Interviewer: The target is a bacterial type I site-specific deoxyribonuclease: MAEINKATLTEADIISKYLLPAIKAAGWDDLTQIRQEVKLRDGKVVVRGQMAARKKVKSADIVLYHKMGLPLAVIEAKANKHEIGKGMQQGLDYARLLDVPFVFSSNGDGFVFHDKTNPATLESEIALEDFPSPGQLWDKLCT

The starting minibinder is: MTEEEKIELRLIIRRYRKQRNDGLDEFGEYLASENAIFRKWLKEYAKGVTDDEALDLLQEFLNQQ

Computed backbone of the complex, before any changes:
């Protein structure tokens, strides 16, 4: 029996070995409800005289969907050496662009959960095995 | 139209307009193209009008429900 040292894993390994298994175990369908490396365009094309600014492409680590075309949540991952909430600001920036109310940050030890639908308890920390189900997040958005 | 479809359409319309205002038109169009219920109802309301007009008509219909 080998004990895994999470601190040696890459961010990609944290996603594949800890985050995606927890998300799938909570009932999210890998084919239709989970997308990785979702490209987002940031900013407008700005024309000053005859010049246009180049748009930057940003990438969200994981986006969760109610159905195809209906995102619900953004998840940002960091390697385990970082604190669990290290990705939260980046996640909040992406959530604003996607207009989704649920943001998660993780380093493989659990999630910091930012729930814009619950201003009384805006942020909390949850264990990997307590990751919310698709129905739980959809119900929160609909109330 | 089901109650869930109405909730989904209200959300999709709101996001589509916001994303266009934020300069994310191509991303908003991509998300809308992935949603079969939105495509169905937009096509129904876009007969003889622009997409913006169809969205206004669909939003008004949803507001009366």
């Amino acid at each position: 029996m080998a004990e895994i040292n999470k601190a040696t894993l890459t961010e990609a390994d944290i996603i594949s070995k800890y985050l995606l298994p927890a998300i799938k175990a909570a009932g999210w369908d890998d084919l239709t409800q989970i997308r990785q490396e979702v490209k987002l365009r940031d900013g407008k094309v700005v024309v000053r005289g005859q010049m246009a600014a180049r748009k930057k492409v940003k990438s969200a680590d994981i986006v969760l969907y109610h159905k195809m075309g209906l995102p619900l949540a953004v998840i940002e991952a960091k390697a385990n050496k970082h604190e669990i909430g290290k990705g939260m600001q980046q996640g909040l920036d992406y959530a604003r662009l996607l207009d989704v109310p649920f943001v998660f940050s993780s380093n493989g030890d659990g999630f910091v959960f930012h729930d814009k639908t619950n201003p009384a308890t805006l942020e909390s920390e949850i264990a990997l095995e307590d990751f919310p189900s698709p129905g739980q997040l959809w119900d929160k958005l609909c109330t | 139209m089901t109650e869930e479809e109405k909730i989904e359409l209200r959300l999709i319309i709101r996001r589509y307009r916001k994303q266009r205002n934020d300069g994310l038109d191509e991303f908003g169009e991509y998300l809308a193209s992935e949603n079969a219920i939105f495509r169905k109802w937009l096509k129904e309301y876009a007969k003889g009008v622009t997409d913006d007009e169809a969205l206004d008509l669909l939003q008004e219909f949803l507001n009366q429900q």

Designer: Every structure and binding outcome here is a prediction, with no experimental measurement behind it.

Interviewer: The first step makes L24D and E34Q in the binder. L24, in a loop, rests against target R41 and L97, and E34, on helix 2, against target M68. Is predicted binding poorer than for the baseline, our best design so far?

Designer: Yes, far poorer, and no reliable pose emerges. Placing a charge beside hydrophobic L97 may be costly, but the two mutations cannot be separated here.

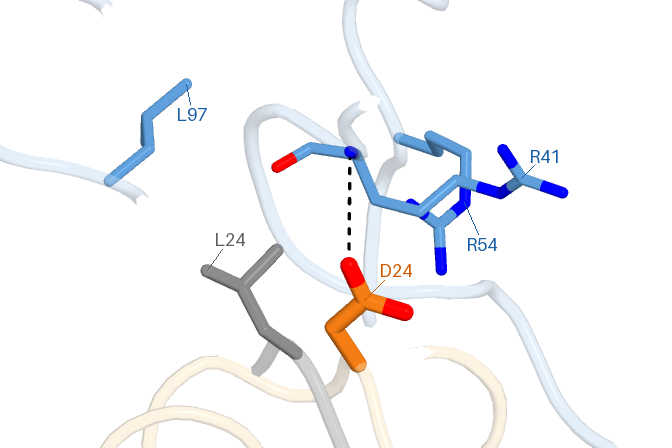
Binder L24D near target R41 and L97, with the old side chain gray, the new one orange and target residues blue. Throughout, dashed lines are the polar contacts of just the one model drawn; the discussion ignores those that don't recur across predictions.

Interviewer: On helix 1, R15 forms a salt bridge with target D99 and hydrogen-bonds to the backbone of P71 and D99. Estimate whether R15Q improves, impairs or maintains binding.

Designer: It likely impairs it. Glutamine keeps both backbone bonds but gives up the salt bridge, which may explain the predicted drop. Binder K18 also loses its bond to target R96.

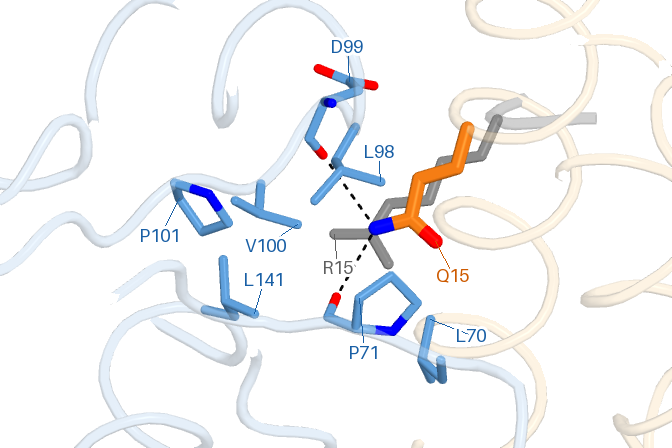
Binder R15Q beside target P71 and D99.

Interviewer: Now R15Q comes with I12F, replacing an isoleucine that lies against target L70. Is modelled binding tighter or looser?

Designer: Tighter, so this becomes the baseline. Q15 keeps the backbone bonds, and binder Q19 gains one to target L98. Since R15Q alone hurts, I12F makes the difference in this pairing. Yet F12 only grazes L70, so its contacts don't explain why.

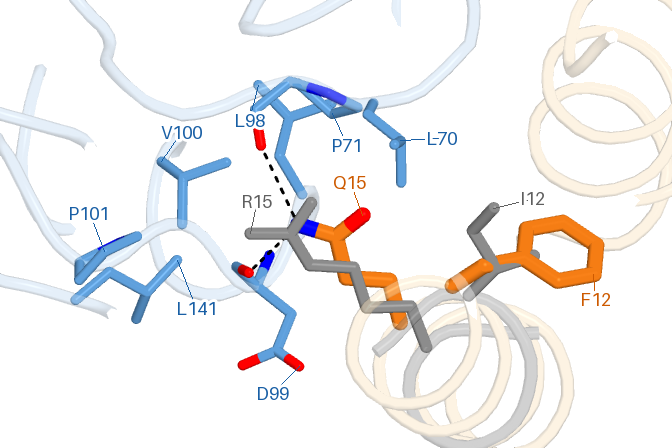
Binder I12F and R15Q with target L70, P71 and D99.

Interviewer: L31, on helix 2, sits against target G69 and P71. Is L31F expected to bind more poorly than the baseline?

Designer: Yes, much more poorly, with no dependable placement on the target. Packing against a glycine brings a side chain close to the backbone, so there may be no room for a rigid ring.

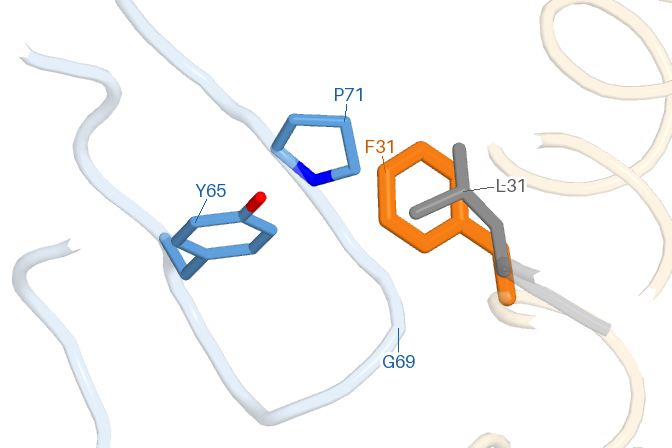
Binder L31F near target Y65, G69 and P71.

Interviewer: What is your estimate for L31S, at that same G69 and P71 contact?

Designer: Predicted binding falls sharply. Serine only brushes target M68 and G69, the binder shifts, and its L11 leaves target L70 and L141. With both a larger and a smaller residue faring badly, this site seems to need leucine's size and hydrophobicity.

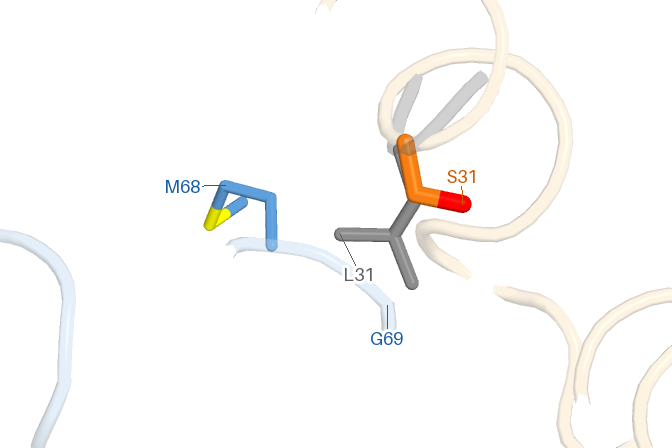
Binder L31S near target M68 and G69, with the old binder laid onto the new pose.

Interviewer: Take E8H, Q15K and D22Y together. E8 hydrogen-bonds to target H66, pairs with K67 and lies against L70 and W138. Q15 bonds to target P71 and D99, while D22 skims R96. Tighter or looser?

Designer: Far looser in the prediction, with no trustworthy pose. Losing the carboxylate that serves both H66 and K67 is a plausible cause, though any of the three could contribute.

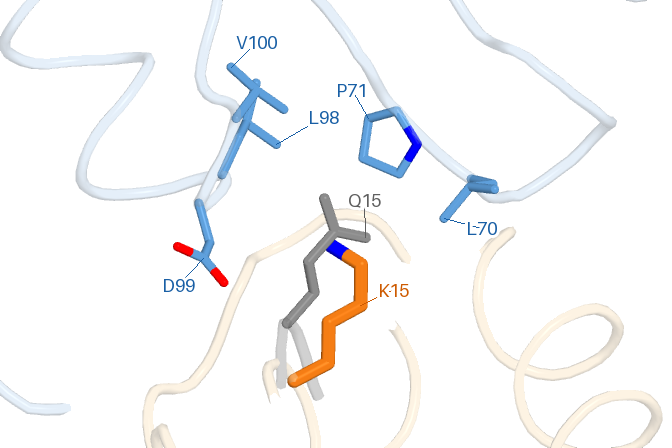
Binder Q15K beside target P71, L98 and D99.

Interviewer: Loop residue N35 lightly touches target M68, G69 and L70. Does N35V weaken computed binding?

Designer: Yes, greatly. Valine still grazes M68 and G69, but the binder moves, taking its F27 off target V38 and its L31 off P71. Asparagine can adopt backbone shapes that branched valine resists, so N35 may help position helix 2.

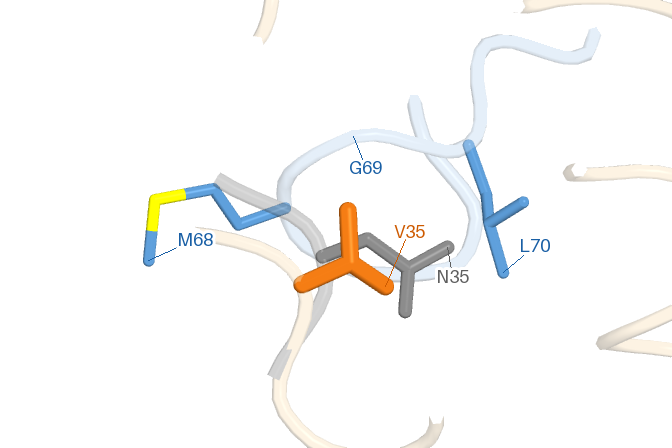
Binder N35V near target M68, G69 and L70.

Interviewer: Estimate the effect of E8R with L11P. E8 engages target H66 and K67, and L11 nestles among target L70, W138 and L141.

Designer: Binding is likely much impaired, and no convincing complex is predicted. Arginine would put a positive charge next to K67, and proline tends to break helices. Either could be enough.

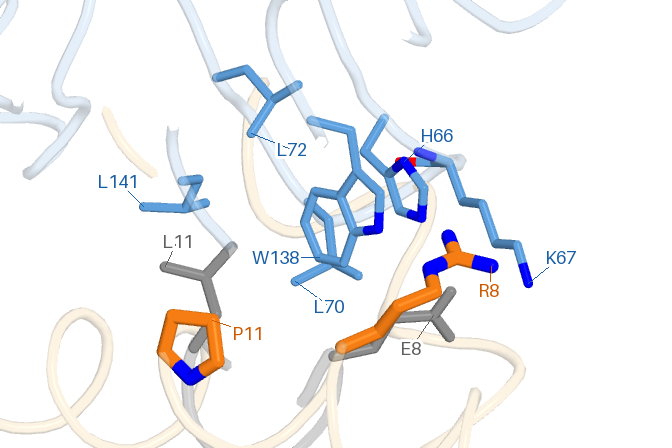
Binder E8R and L11P laid onto the earlier pose, with target H66, K67, L70 and W138.

Interviewer: R14 pairs with target D99, Q19 bonds to the backbone of L98, and E34 meets target R35 and M68. Do R14H, Q19Y and E34W tighten or loosen binding?

Designer: They are predicted to loosen it greatly, leaving the pose uncertain. Removing the salt bridges to D99 and R35 may be responsible, but I cannot single out one mutation.

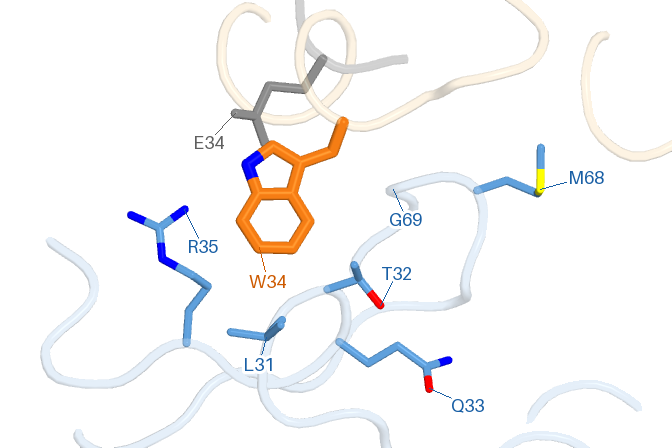
Binder E34W near target R35 and M68.

Interviewer: Q19L alone replaces the side chain that bonds to target L98's backbone. Is that variant expected to bind more poorly?

Designer: No, it is predicted to bind more strongly and becomes the baseline. L19 now lies against L98, and binder E4 regains a hydrogen bond to target H66. Hydrophobic contact probably offers more here than a polar bond that competes with water.

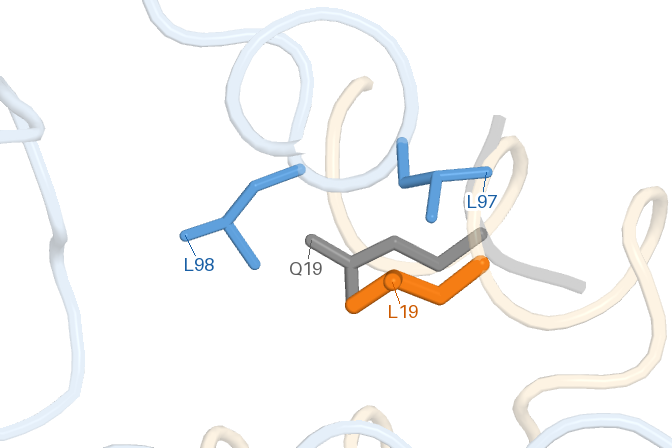
Binder Q19L beside target L97 and L98.

Interviewer: I7 leans on target W138 and C142, while D25 has no lasting target contact. Do I7K and D25N improve, impair or maintain binding?

Designer: They likely maintain it, by the prediction, so neither is kept. K7 lies along target W138, L141 and T143 and bonds to the backbone of the first two. Its long carbon chain seems able to stand in for isoleucine.

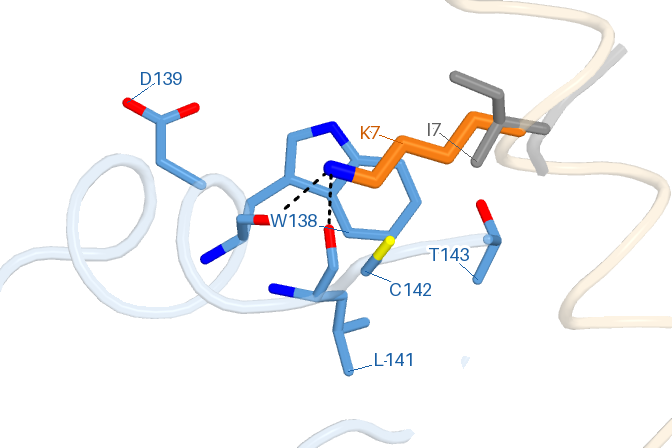
Binder I7K with target W138, L141, C142 and T143.

Interviewer: Consider E8P, Y30R and L31N. E8 holds target H66 and K67, Y30 grazes target R35 and Y65, and L31 covers G69 and P71. Tighter or looser?

Designer: Much looser, as modelled, with no settled pose. Proline removes a salt bridge and may distort helix 1, while asparagine makes a hydrophobic contact polar. How the blame divides is unclear.

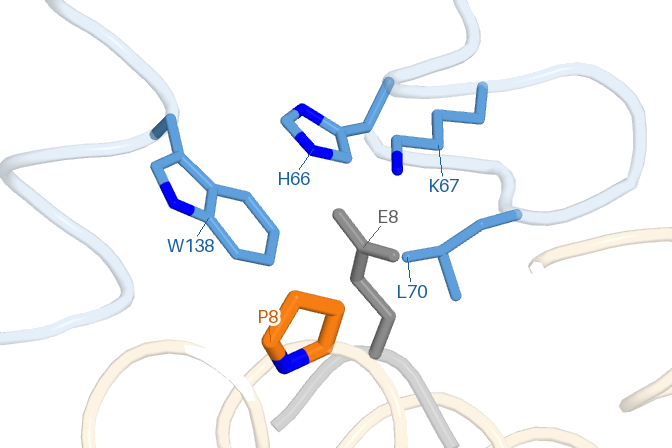
Binder E8P near target H66, K67, L70 and W138.

Interviewer: Q15 bonds to the target backbone at P71 and D99, L19 touches L98, and G48 has no regular partner on the target. Do Q15Y, L19F and G48N weaken predicted binding?

Designer: Yes, by a wide margin. Y15 spreads over target L70, P71 and D99 but keeps only the bond to P71, while F19 stays on L98. Binder L24 loses target R41 and L97, so the larger rings may disturb how the binder sits.

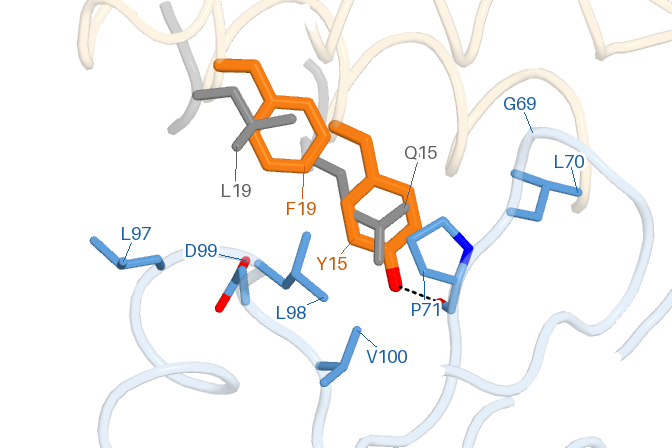
Binder Q15Y and L19F with target P71, L98 and D99.

Interviewer: What do you estimate for D22I with L31F? D22 just reaches target D42 and L97, and L31 rests on G69 and P71.

Designer: A large predicted loss, without a credible pose. This echoes L31F alone, so the ring is the likelier cause, and we learn little about D22I.

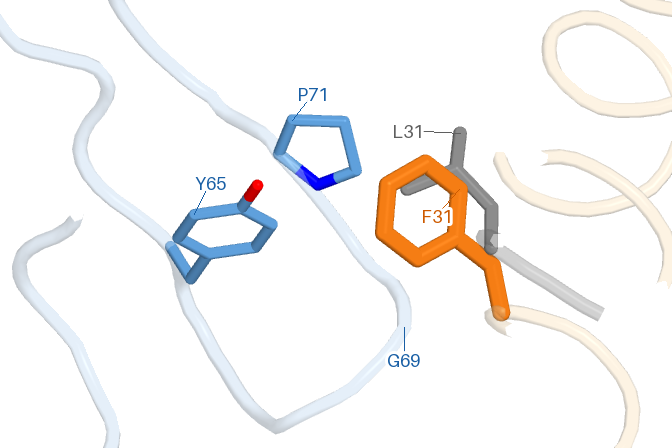
Binder L31F beside target Y65, G69 and P71.

Interviewer: I7K now comes with I37L and L55V. I7 contacts target W138 and C142; the other two, on helices 3 and 4, make no consistent target contact. Tighter or looser?

Designer: Tighter in the prediction, and all three enter the baseline. K7 lies against target W138 and L141 and bonds to their backbone, while binder G23 gains a backbone bond with target G43. Because I7K with D25N changes little, the other mutations may help by adjusting the binder's fold, but none is isolated.

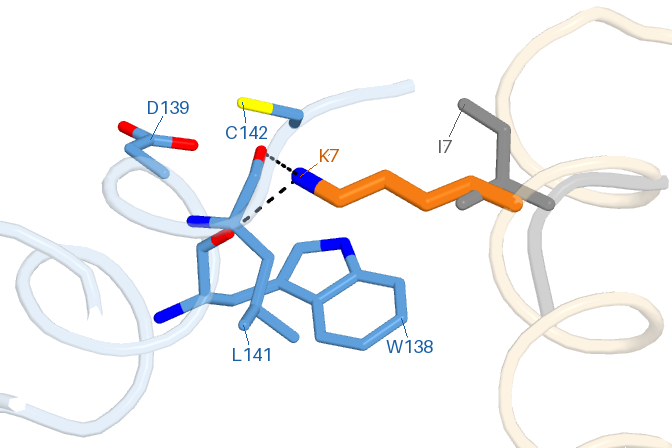
Binder I7K near target W138, L141 and C142.

Interviewer: This step combines Q15Y, L19F and E34Q. Q15 bonds to target P71 and D99, L19 meets L98, and E34 meets M68. Is computed binding poorer?

Designer: Yes, far poorer. F19 and Q34 keep their partners, but Y15 again lacks the bond to D99, and binder K7 comes away from target W138 and L141. Two large losses sharing the aromatic pair suggest that at least one ring fits badly.

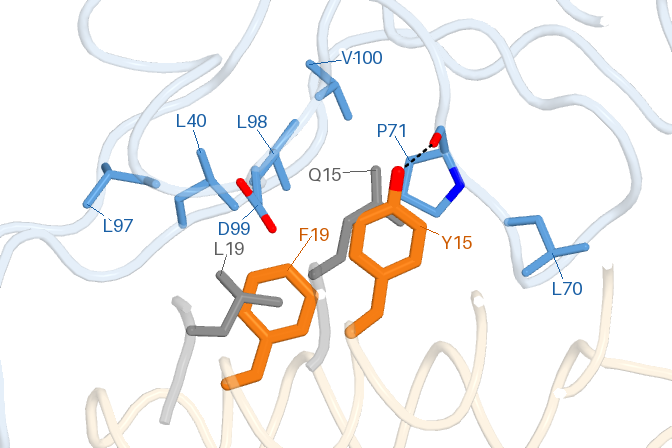
Binder Q15Y and L19F with target L70, P71, L98 and D99.

Interviewer: E26, on helix 2, has no persistent contact with the target. Estimate the effect of E26Y.

Designer: Predicted binding stays about level, so the baseline stands. Tyrosine only skims target R41, and the bond between binder G23 and target G43 disappears. The position is probably too peripheral for a ring to add much.

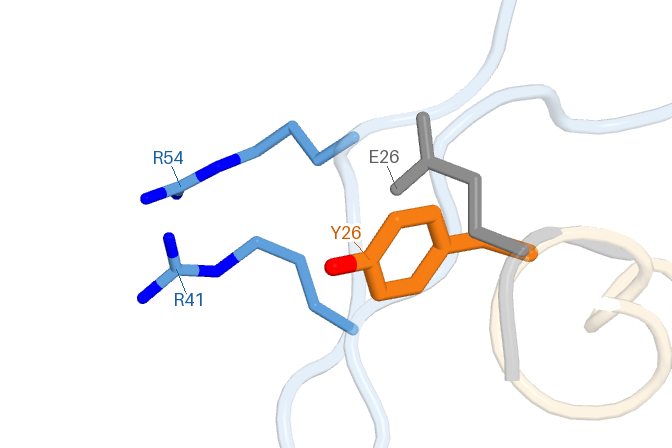
Binder E26Y near target R41 and R54.

Interviewer: F12 brushes target G69 and L70, and E34 lies against M68. Do F12I and E34Q make binding tighter or looser?

Designer: Looser, as modelled, so both are dropped. I12 settles against L70, Q34 stays on M68, and binder N35 gains a bond to M68's backbone, none of which explains the loss. It fits the earlier benefit of F12, although E34Q may contribute.

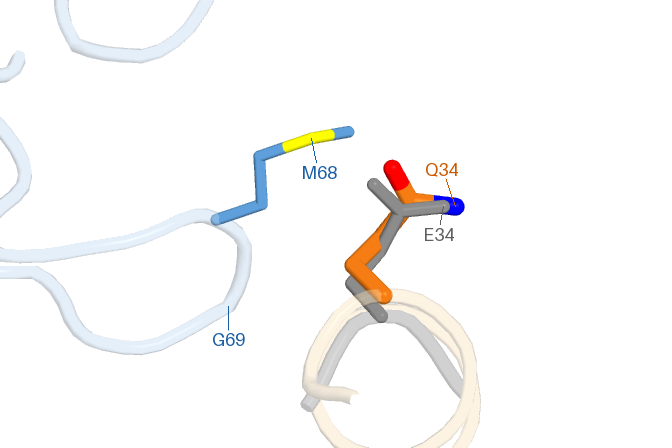
Binder E34Q beside target M68 and G69.

Interviewer: Which design comes out best overall?

Designer: The one carrying I7K, I12F, R15Q, Q19L, I37L and L55V, which has a confidently modelled interface and is predicted to bind far better than the start: MTEEEKKELRLFIRQYRKLRNDGLDEFGEYLASENALFRKWLKEYAKGVTDDEAVDLLQEFLNQQ

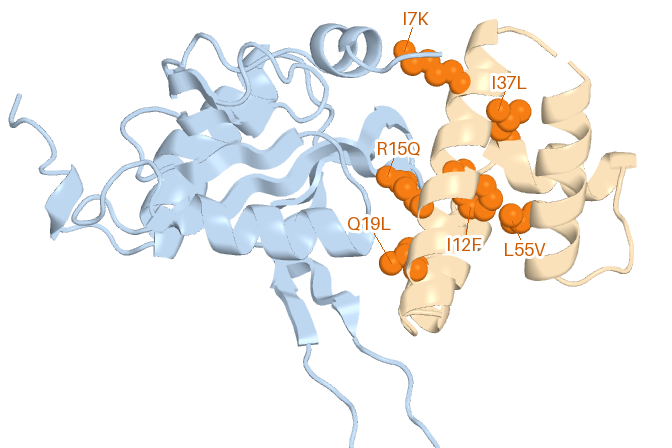
The final complex, with the target pale blue, the binder pale orange and side chains that differ from the start as orange spheres.

Interviewer: What does this target want from a binder?

Designer: The predictions favor hydrophobic packing flanked by polar anchors. On helix 1, that means an acidic E8 for target H66 and K67, L11 against L70 and W138, and a basic R14 for D99. Binder position 7 accepts lysine or isoleucine beside target W138. Q15 bonds to the target backbone but is favored only alongside F12, and leucine at 19 suits target L98.

Further along, binder L24 and F27 cover the target patch around L40, L97 and L98, while binder L31 fits G69 and P71 and E34 rests on M68. Asparagine is favored over valine at binder position 35, despite its light contact.

The predictions argue most directly against a ring or a small polar residue at binder position 31. From combined mutations, and so less certainly, they also disfavor proline in helix 1, replacing E8, a negative charge at 24, and paired aromatic residues at 15 and 19.